Interviewer: The target is a bacterial 5-formyltetrahydrofolate cyclo-ligase: MTLETRKNALRDEVRRRPRGTPEASRAAQERLLASGLIAGNVGLYRALPSECGTDLLASALGERACFPCVVPGQAELQFRREGGAWSRGPLGVLEPGGELVPLHDIEVLVVPAVAVDLQGRRLGRGRGHYDATLAAFAGRSVALVFESQLVPEVPVGEHDHPVGAVCTEARLVLARSAR

The starting minibinder is: MDILMGPNYEEVLKNKEKFIKELKEAILNSEEIKEKYSEDDRKEAVELLEEYAKVIKEKGGDEAIKELIYKLMDIL

This is the structural model for those sequences.
């Protein structure tokens, strides 16, 4: 069985589990805020319906929060503060208006996952953006997920990058990963 | 061509409901999208589109569309 087949099977399995609730989302975010891990500029994500929310974190962090932008042709994410004027690029493509925050100016990345294990191995949606970003990132990384997204073991390959901690509504665990 | 990277966003901002409707149709019916993205990702993208169709009717605005596009880039 190929690595990609094992990853897809795990994605299917976890996605069939009941979604985390708004209460679980709030509890997970409160746990992360109380943890002592949050410092400096913090990279968040814009939560999808299946993902643990980040709205409470964003509110608490204010201008320290920055958010990912996909750059065409680039695996690594850029991070920008909220705000700024919308602008039109050369082909009418919407350009982010918020201040660019270089990866080396970010102290903590809060990342989403479809699944994660307690060694910090994470399974994403398969785009590779966070793996490329984490490969270049020297700060603290935390997967913010629901308890139902914890699994015994995430299958990983050469290009997959673990996170340094895992935070759910029930617990926060420091992983033994390189980050 | 990636459907999110093709449209003129000035035109999208002029008719946000049309953009949402056309993108939903493409996600549900395009064989290229079905081959490239999982059923679960496509379902979640449709869920986002339905959520934001309500948001722009109630609150309106260019910011709702911007947020939708950024979230869709994580799925599609």

Designer: All structures and binding changes here are computed predictions, not laboratory measurements.

Interviewer: What does E47K do in the binder?

Designer: The modelled interaction gets much weaker. E47 forms a salt bridge with the target's R19 and rests against P49. Lysine would put a positive charge beside that arginine, which may explain why no reliable binding arrangement emerges.

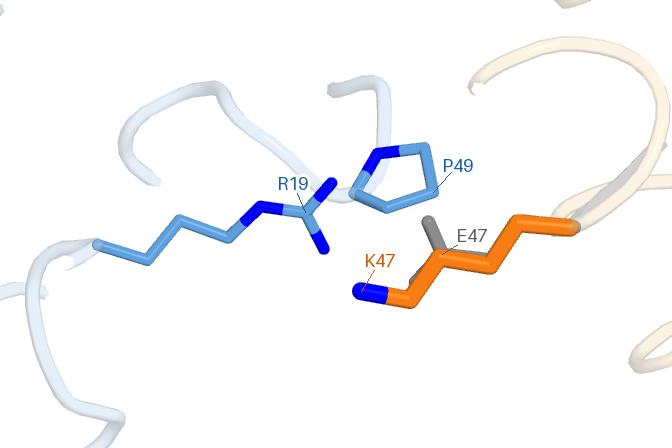
E47K is overlaid on the earlier pose near R19 and P49, with the old side chain gray, the new one orange and target residues blue. Each close-up shows one of several predicted models, with close polar atoms joined by dashes; the text counts only contacts that most of the models share.

Interviewer: And Y9W, in the binder's second helix?

Designer: It is predicted to be harmless. Both rings lie against the target's L94, and although binder Y70 picks up a contact with target C69, the larger ring brings no clear advantage. Y9 stays.

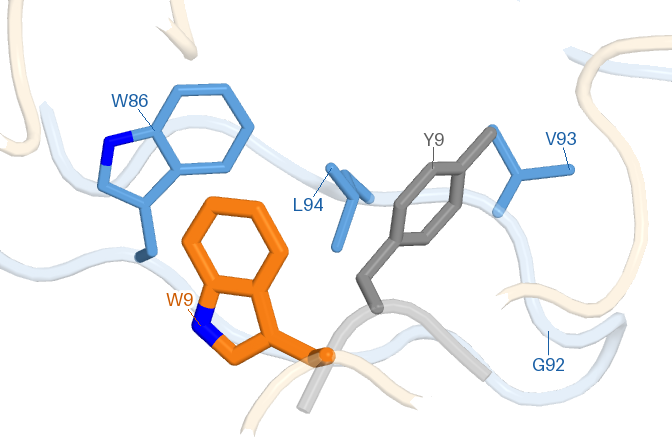
Y9W is shown with target W86, G92, V93 and L94.

Interviewer: How about D62M, in the sixth helix?

Designer: This replacement is predicted to be very harmful, leaving the binder's placement uncertain. D62 only grazes the target's W86, so its contacts don't explain the loss.

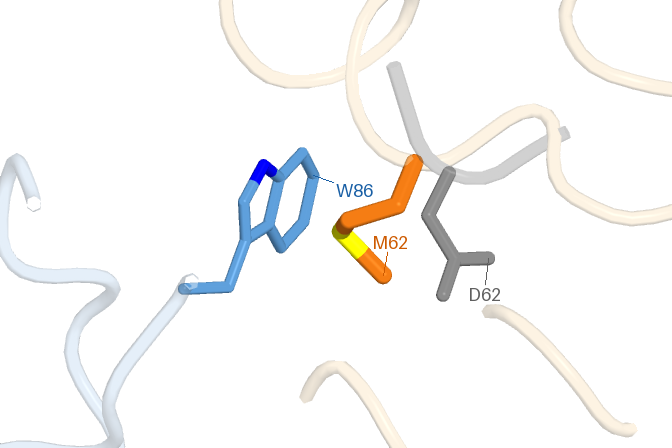
D62M is overlaid on the earlier pose beside target W86.

Interviewer: What happens with E10G?

Designer: The modelled interaction hardly changes. Glycine gives up the salt bridge to the target's R88 and makes no lasting contact, so that charge pair seems dispensable. With nothing gained, the parent sequence keeps E10.

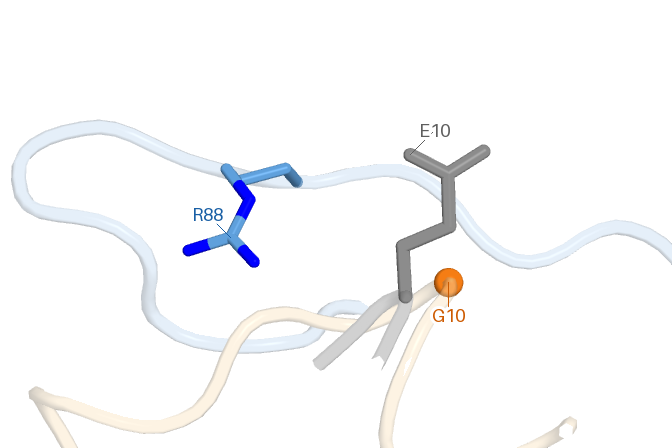
E10G is shown with target R88.

Interviewer: And K71V?

Designer: Predicted binding weakens sharply. K71 lies along the target's R46 and L48 and hydrogen-bonds to the backbone of A47. Valine is short and its side chain cannot donate that bond, plausibly why the design finds no dependable position.

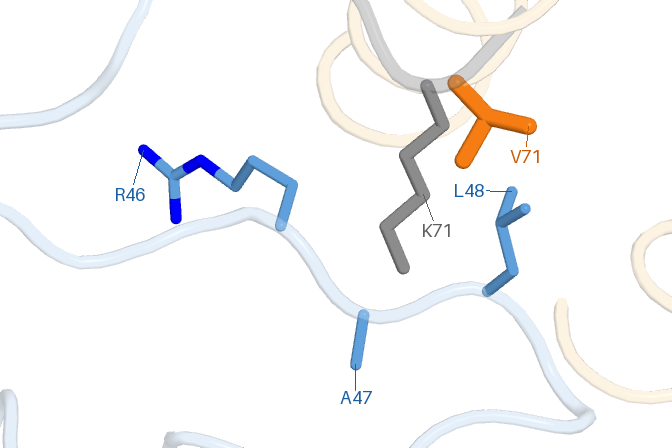
K71V is shown with target R46, A47 and L48.

Interviewer: What about Y70L, next door?

Designer: The modelled interaction gets stronger. Tyrosine packs against the target's R46; leucine keeps that contact and adds W86 and P96, while binder I69 meets target L94. A smaller, nonpolar side chain may settle better into this largely hydrophobic patch. This design becomes the parent sequence.

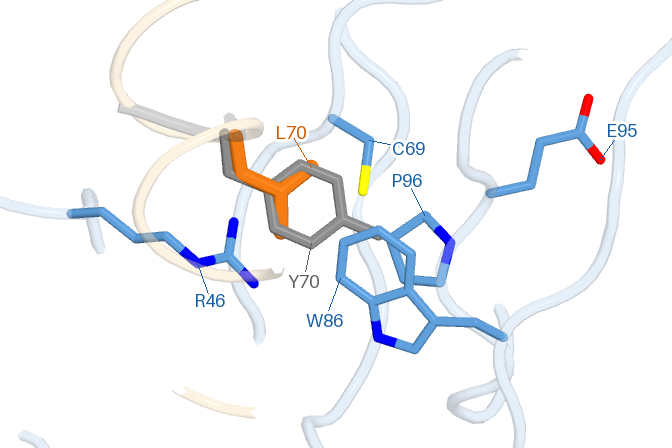
Y70L is shown with target R46, C69, W86, E95 and P96.

Interviewer: How does D40F fare, in the fifth helix?

Designer: It is predicted to be helpful. Aspartate touches the target's R15 but sits near D12, another negative charge. Phenylalanine removes that likely repulsion and packs against both R15 and S50, and either effect could contribute. F40 joins L70 in the parent sequence.

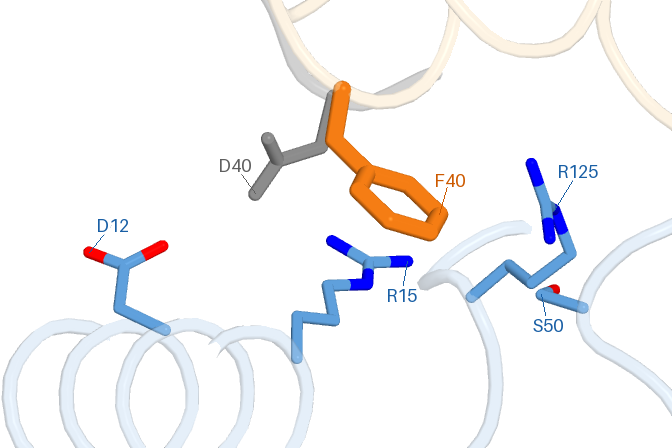
D40F is shown with target D12, R15, S50 and R125.

Interviewer: And E44R, a turn further along?

Designer: The modelled interaction becomes far weaker, with no convincing placement. E44 rests on the target's P49, hydrogen-bonds to both the backbone and side chain of S50, and pairs with R125. Arginine is poorly suited to accepting those hydrogen bonds and would probably repel R125.

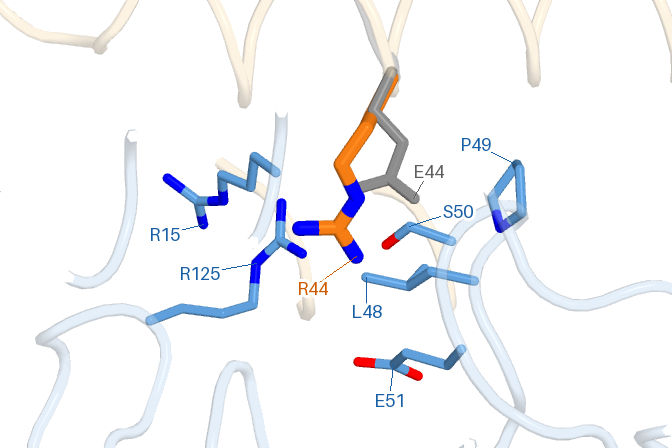
E44R is overlaid on the earlier pose near target R15, L48, P49, S50, E51 and R125.

Interviewer: What do E10S and F40E do together?

Designer: The pair is predicted to be harmful and is dropped. Binder position 10 has no stable target contact before or after. E40 still touches the target's R15 but loses S50, though binder Y37 gains contact with target R127. Losing the ring and restoring a negative charge seems the likelier cause, but neither replacement is tested alone.

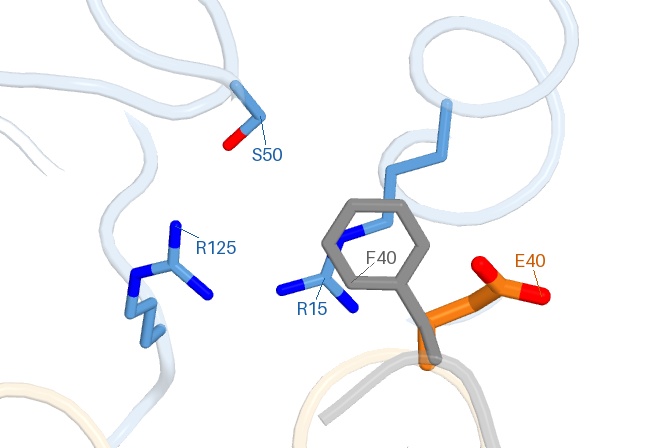
F40E is shown with target R15, S50 and R125.

Interviewer: What about D74E, near the binder's end?

Designer: Predicted binding stays about level. Aspartate only brushes the target's R46, L48, V70, R125 and R127, and glutamate brushes the same residues except R46. Neither acid forms a salt bridge despite the nearby arginines. The parent sequence is unchanged.

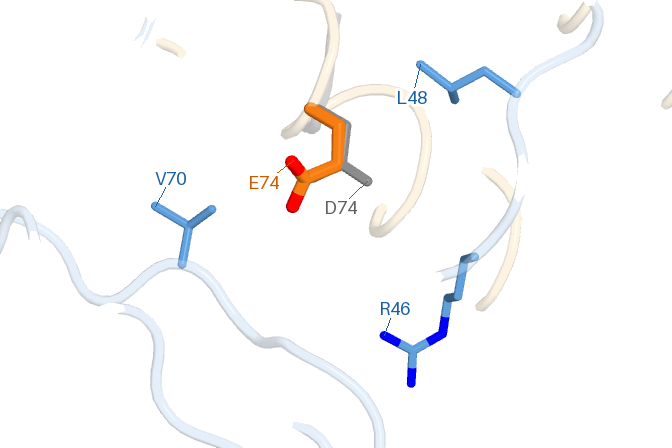
D74E is shown with target R46, L48 and V70.

Interviewer: And K66V with D74M?

Designer: Together they strengthen the modelled interaction. V66 keeps the lysine's contact with the target's W86 and adds L94, while M74 trades glancing contacts for packing against L77. Elsewhere, binder M5, L13 and Y37 gain contacts with target L91, W86 and R127 respectively, and binder L70 loses W86. Uncharged side chains plausibly suit these hydrophobic neighbours, though the credit can't be divided. Both enter the parent sequence.

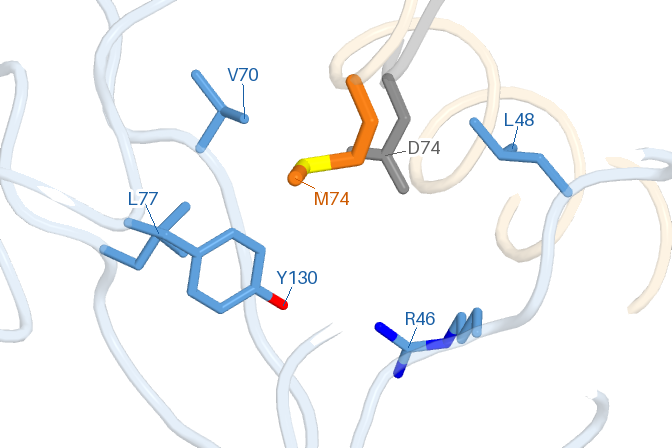
D74M is shown with target R46, L48, V70, L77 and Y130.

Interviewer: What comes of Y9H with E47L?

Designer: The modelled interaction gets much weaker, and the binder sits differently. Y9 lies against the target's V93 and L94, whereas H9 only skims R46, C69 and G97. L47 still touches P49 but cannot form the salt bridge to R19. That echoes E47K, although either replacement could be responsible here.

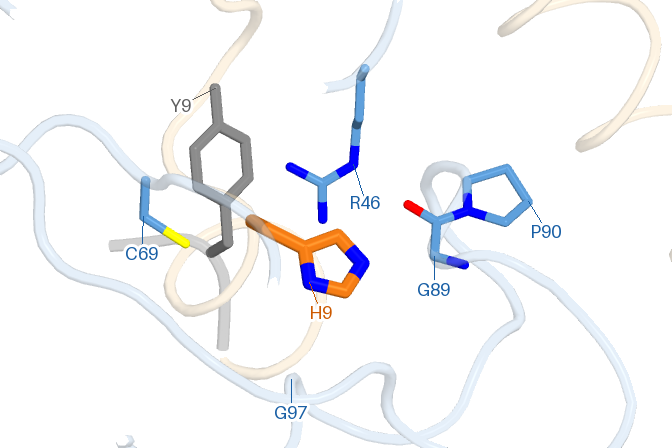
Y9H is shown near target R46, C69, G89, P90 and G97, with the old binder overlaid on the new pose.

Interviewer: How about E44R with K71E?

Designer: This combination is predicted to be severely harmful, and no trustworthy arrangement appears. Both charges are reversed, at residues that hydrogen-bond to the target's loop at S50 and A47. E44R does comparable damage alone, so this says little about K71E itself.

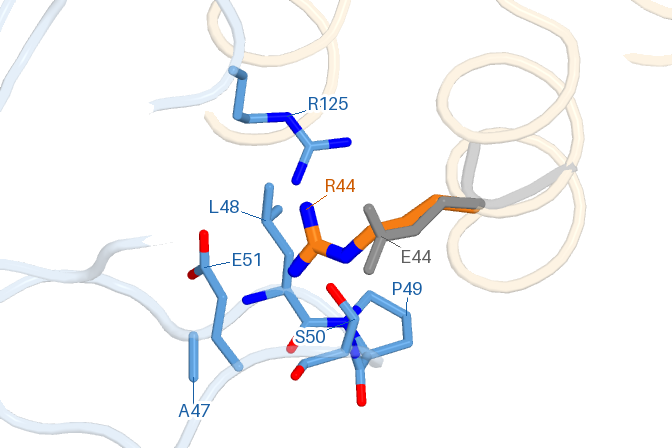
E44R is overlaid on the earlier pose near target A47, L48, P49, S50, E51 and R125.

Interviewer: And M74F?

Designer: It makes little difference to the modelled interaction. Phenylalanine keeps the target's L77 and adds P68 and V70, while binder D41 loses its salt bridge to target R15. The gains and loss may offset each other. M74 stays.

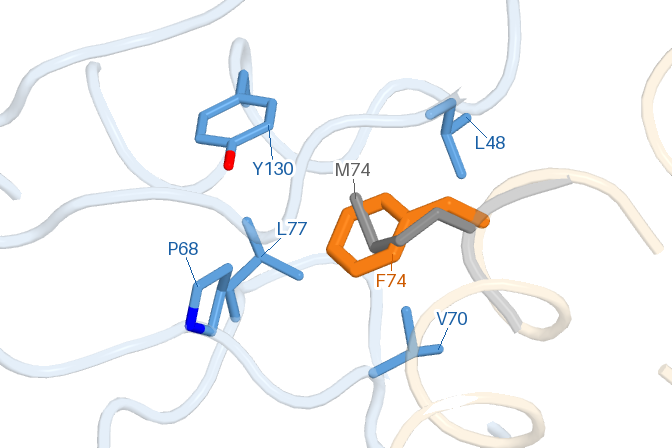
M74F is shown with target L48, P68, V70, L77 and Y130.

Interviewer: What about E47K with K71T?

Designer: Predicted binding falls steeply, and the binder's position becomes uncertain. K47 cannot pair with the target's R19, and threonine is probably too short to reproduce lysine's contacts with R46, A47 and L48. Since E47K alone is so damaging, threonine's share is unknown.

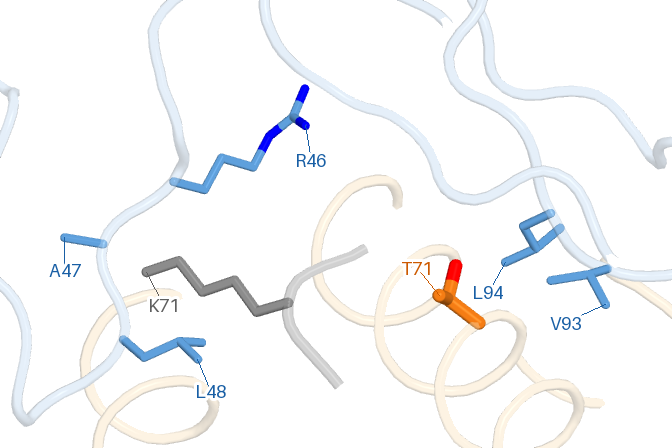
K71T is overlaid on the earlier pose near target R46, A47, L48, V93 and L94.

Interviewer: Which design comes out best overall?

Designer: The one carrying D40F, K66V, Y70L and D74M. Its modelled interaction is much stronger than the starting design's, and its interface is predicted with confidence.

Its sequence is: MDILMGPNYEEVLKNKEKFIKELKEAILNSEEIKEKYSEFDRKEAVELLEEYAKVIKEKGGDEAIVELILKLMMIL

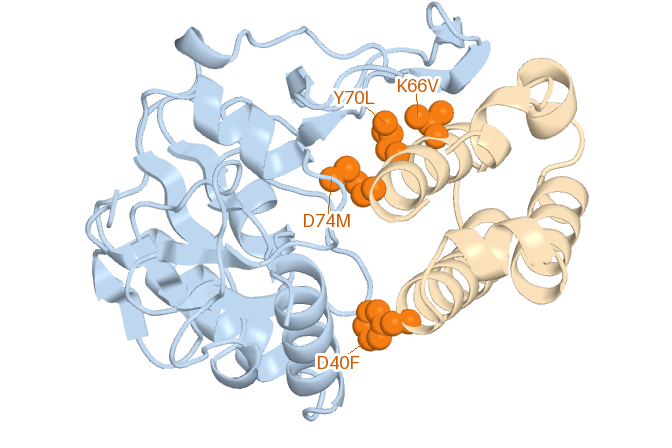
The final complex has the target in pale blue, the binder in pale orange and side chains changed from the start as orange spheres.

Interviewer: So what does this target want from a binder?

Designer: The predictions favor acidic residues facing its arginines: binder E44 at R125 and S50, and E47 at R19. Binder D41 also pairs with R15, R125 and R127, though it is never replaced. Lysine is favored at binder position 71, where it reaches the target's A47 backbone.

Around those polar contacts, they favor hydrophobic packing: binder F40 against R15 and S50, and L70 against R46, C69 and P96. Binder V66, against W86 and L94, is favored together with M74 against L77, where phenylalanine does about as well. Tyrosine or tryptophan suits binder position 9, beside target L94, and the charge at 10 appears optional.

They argue against positive charges at binder positions 44 and 47, an acid at 40, a short side chain at 71 and methionine at 62, even though D62 scarcely meets the target.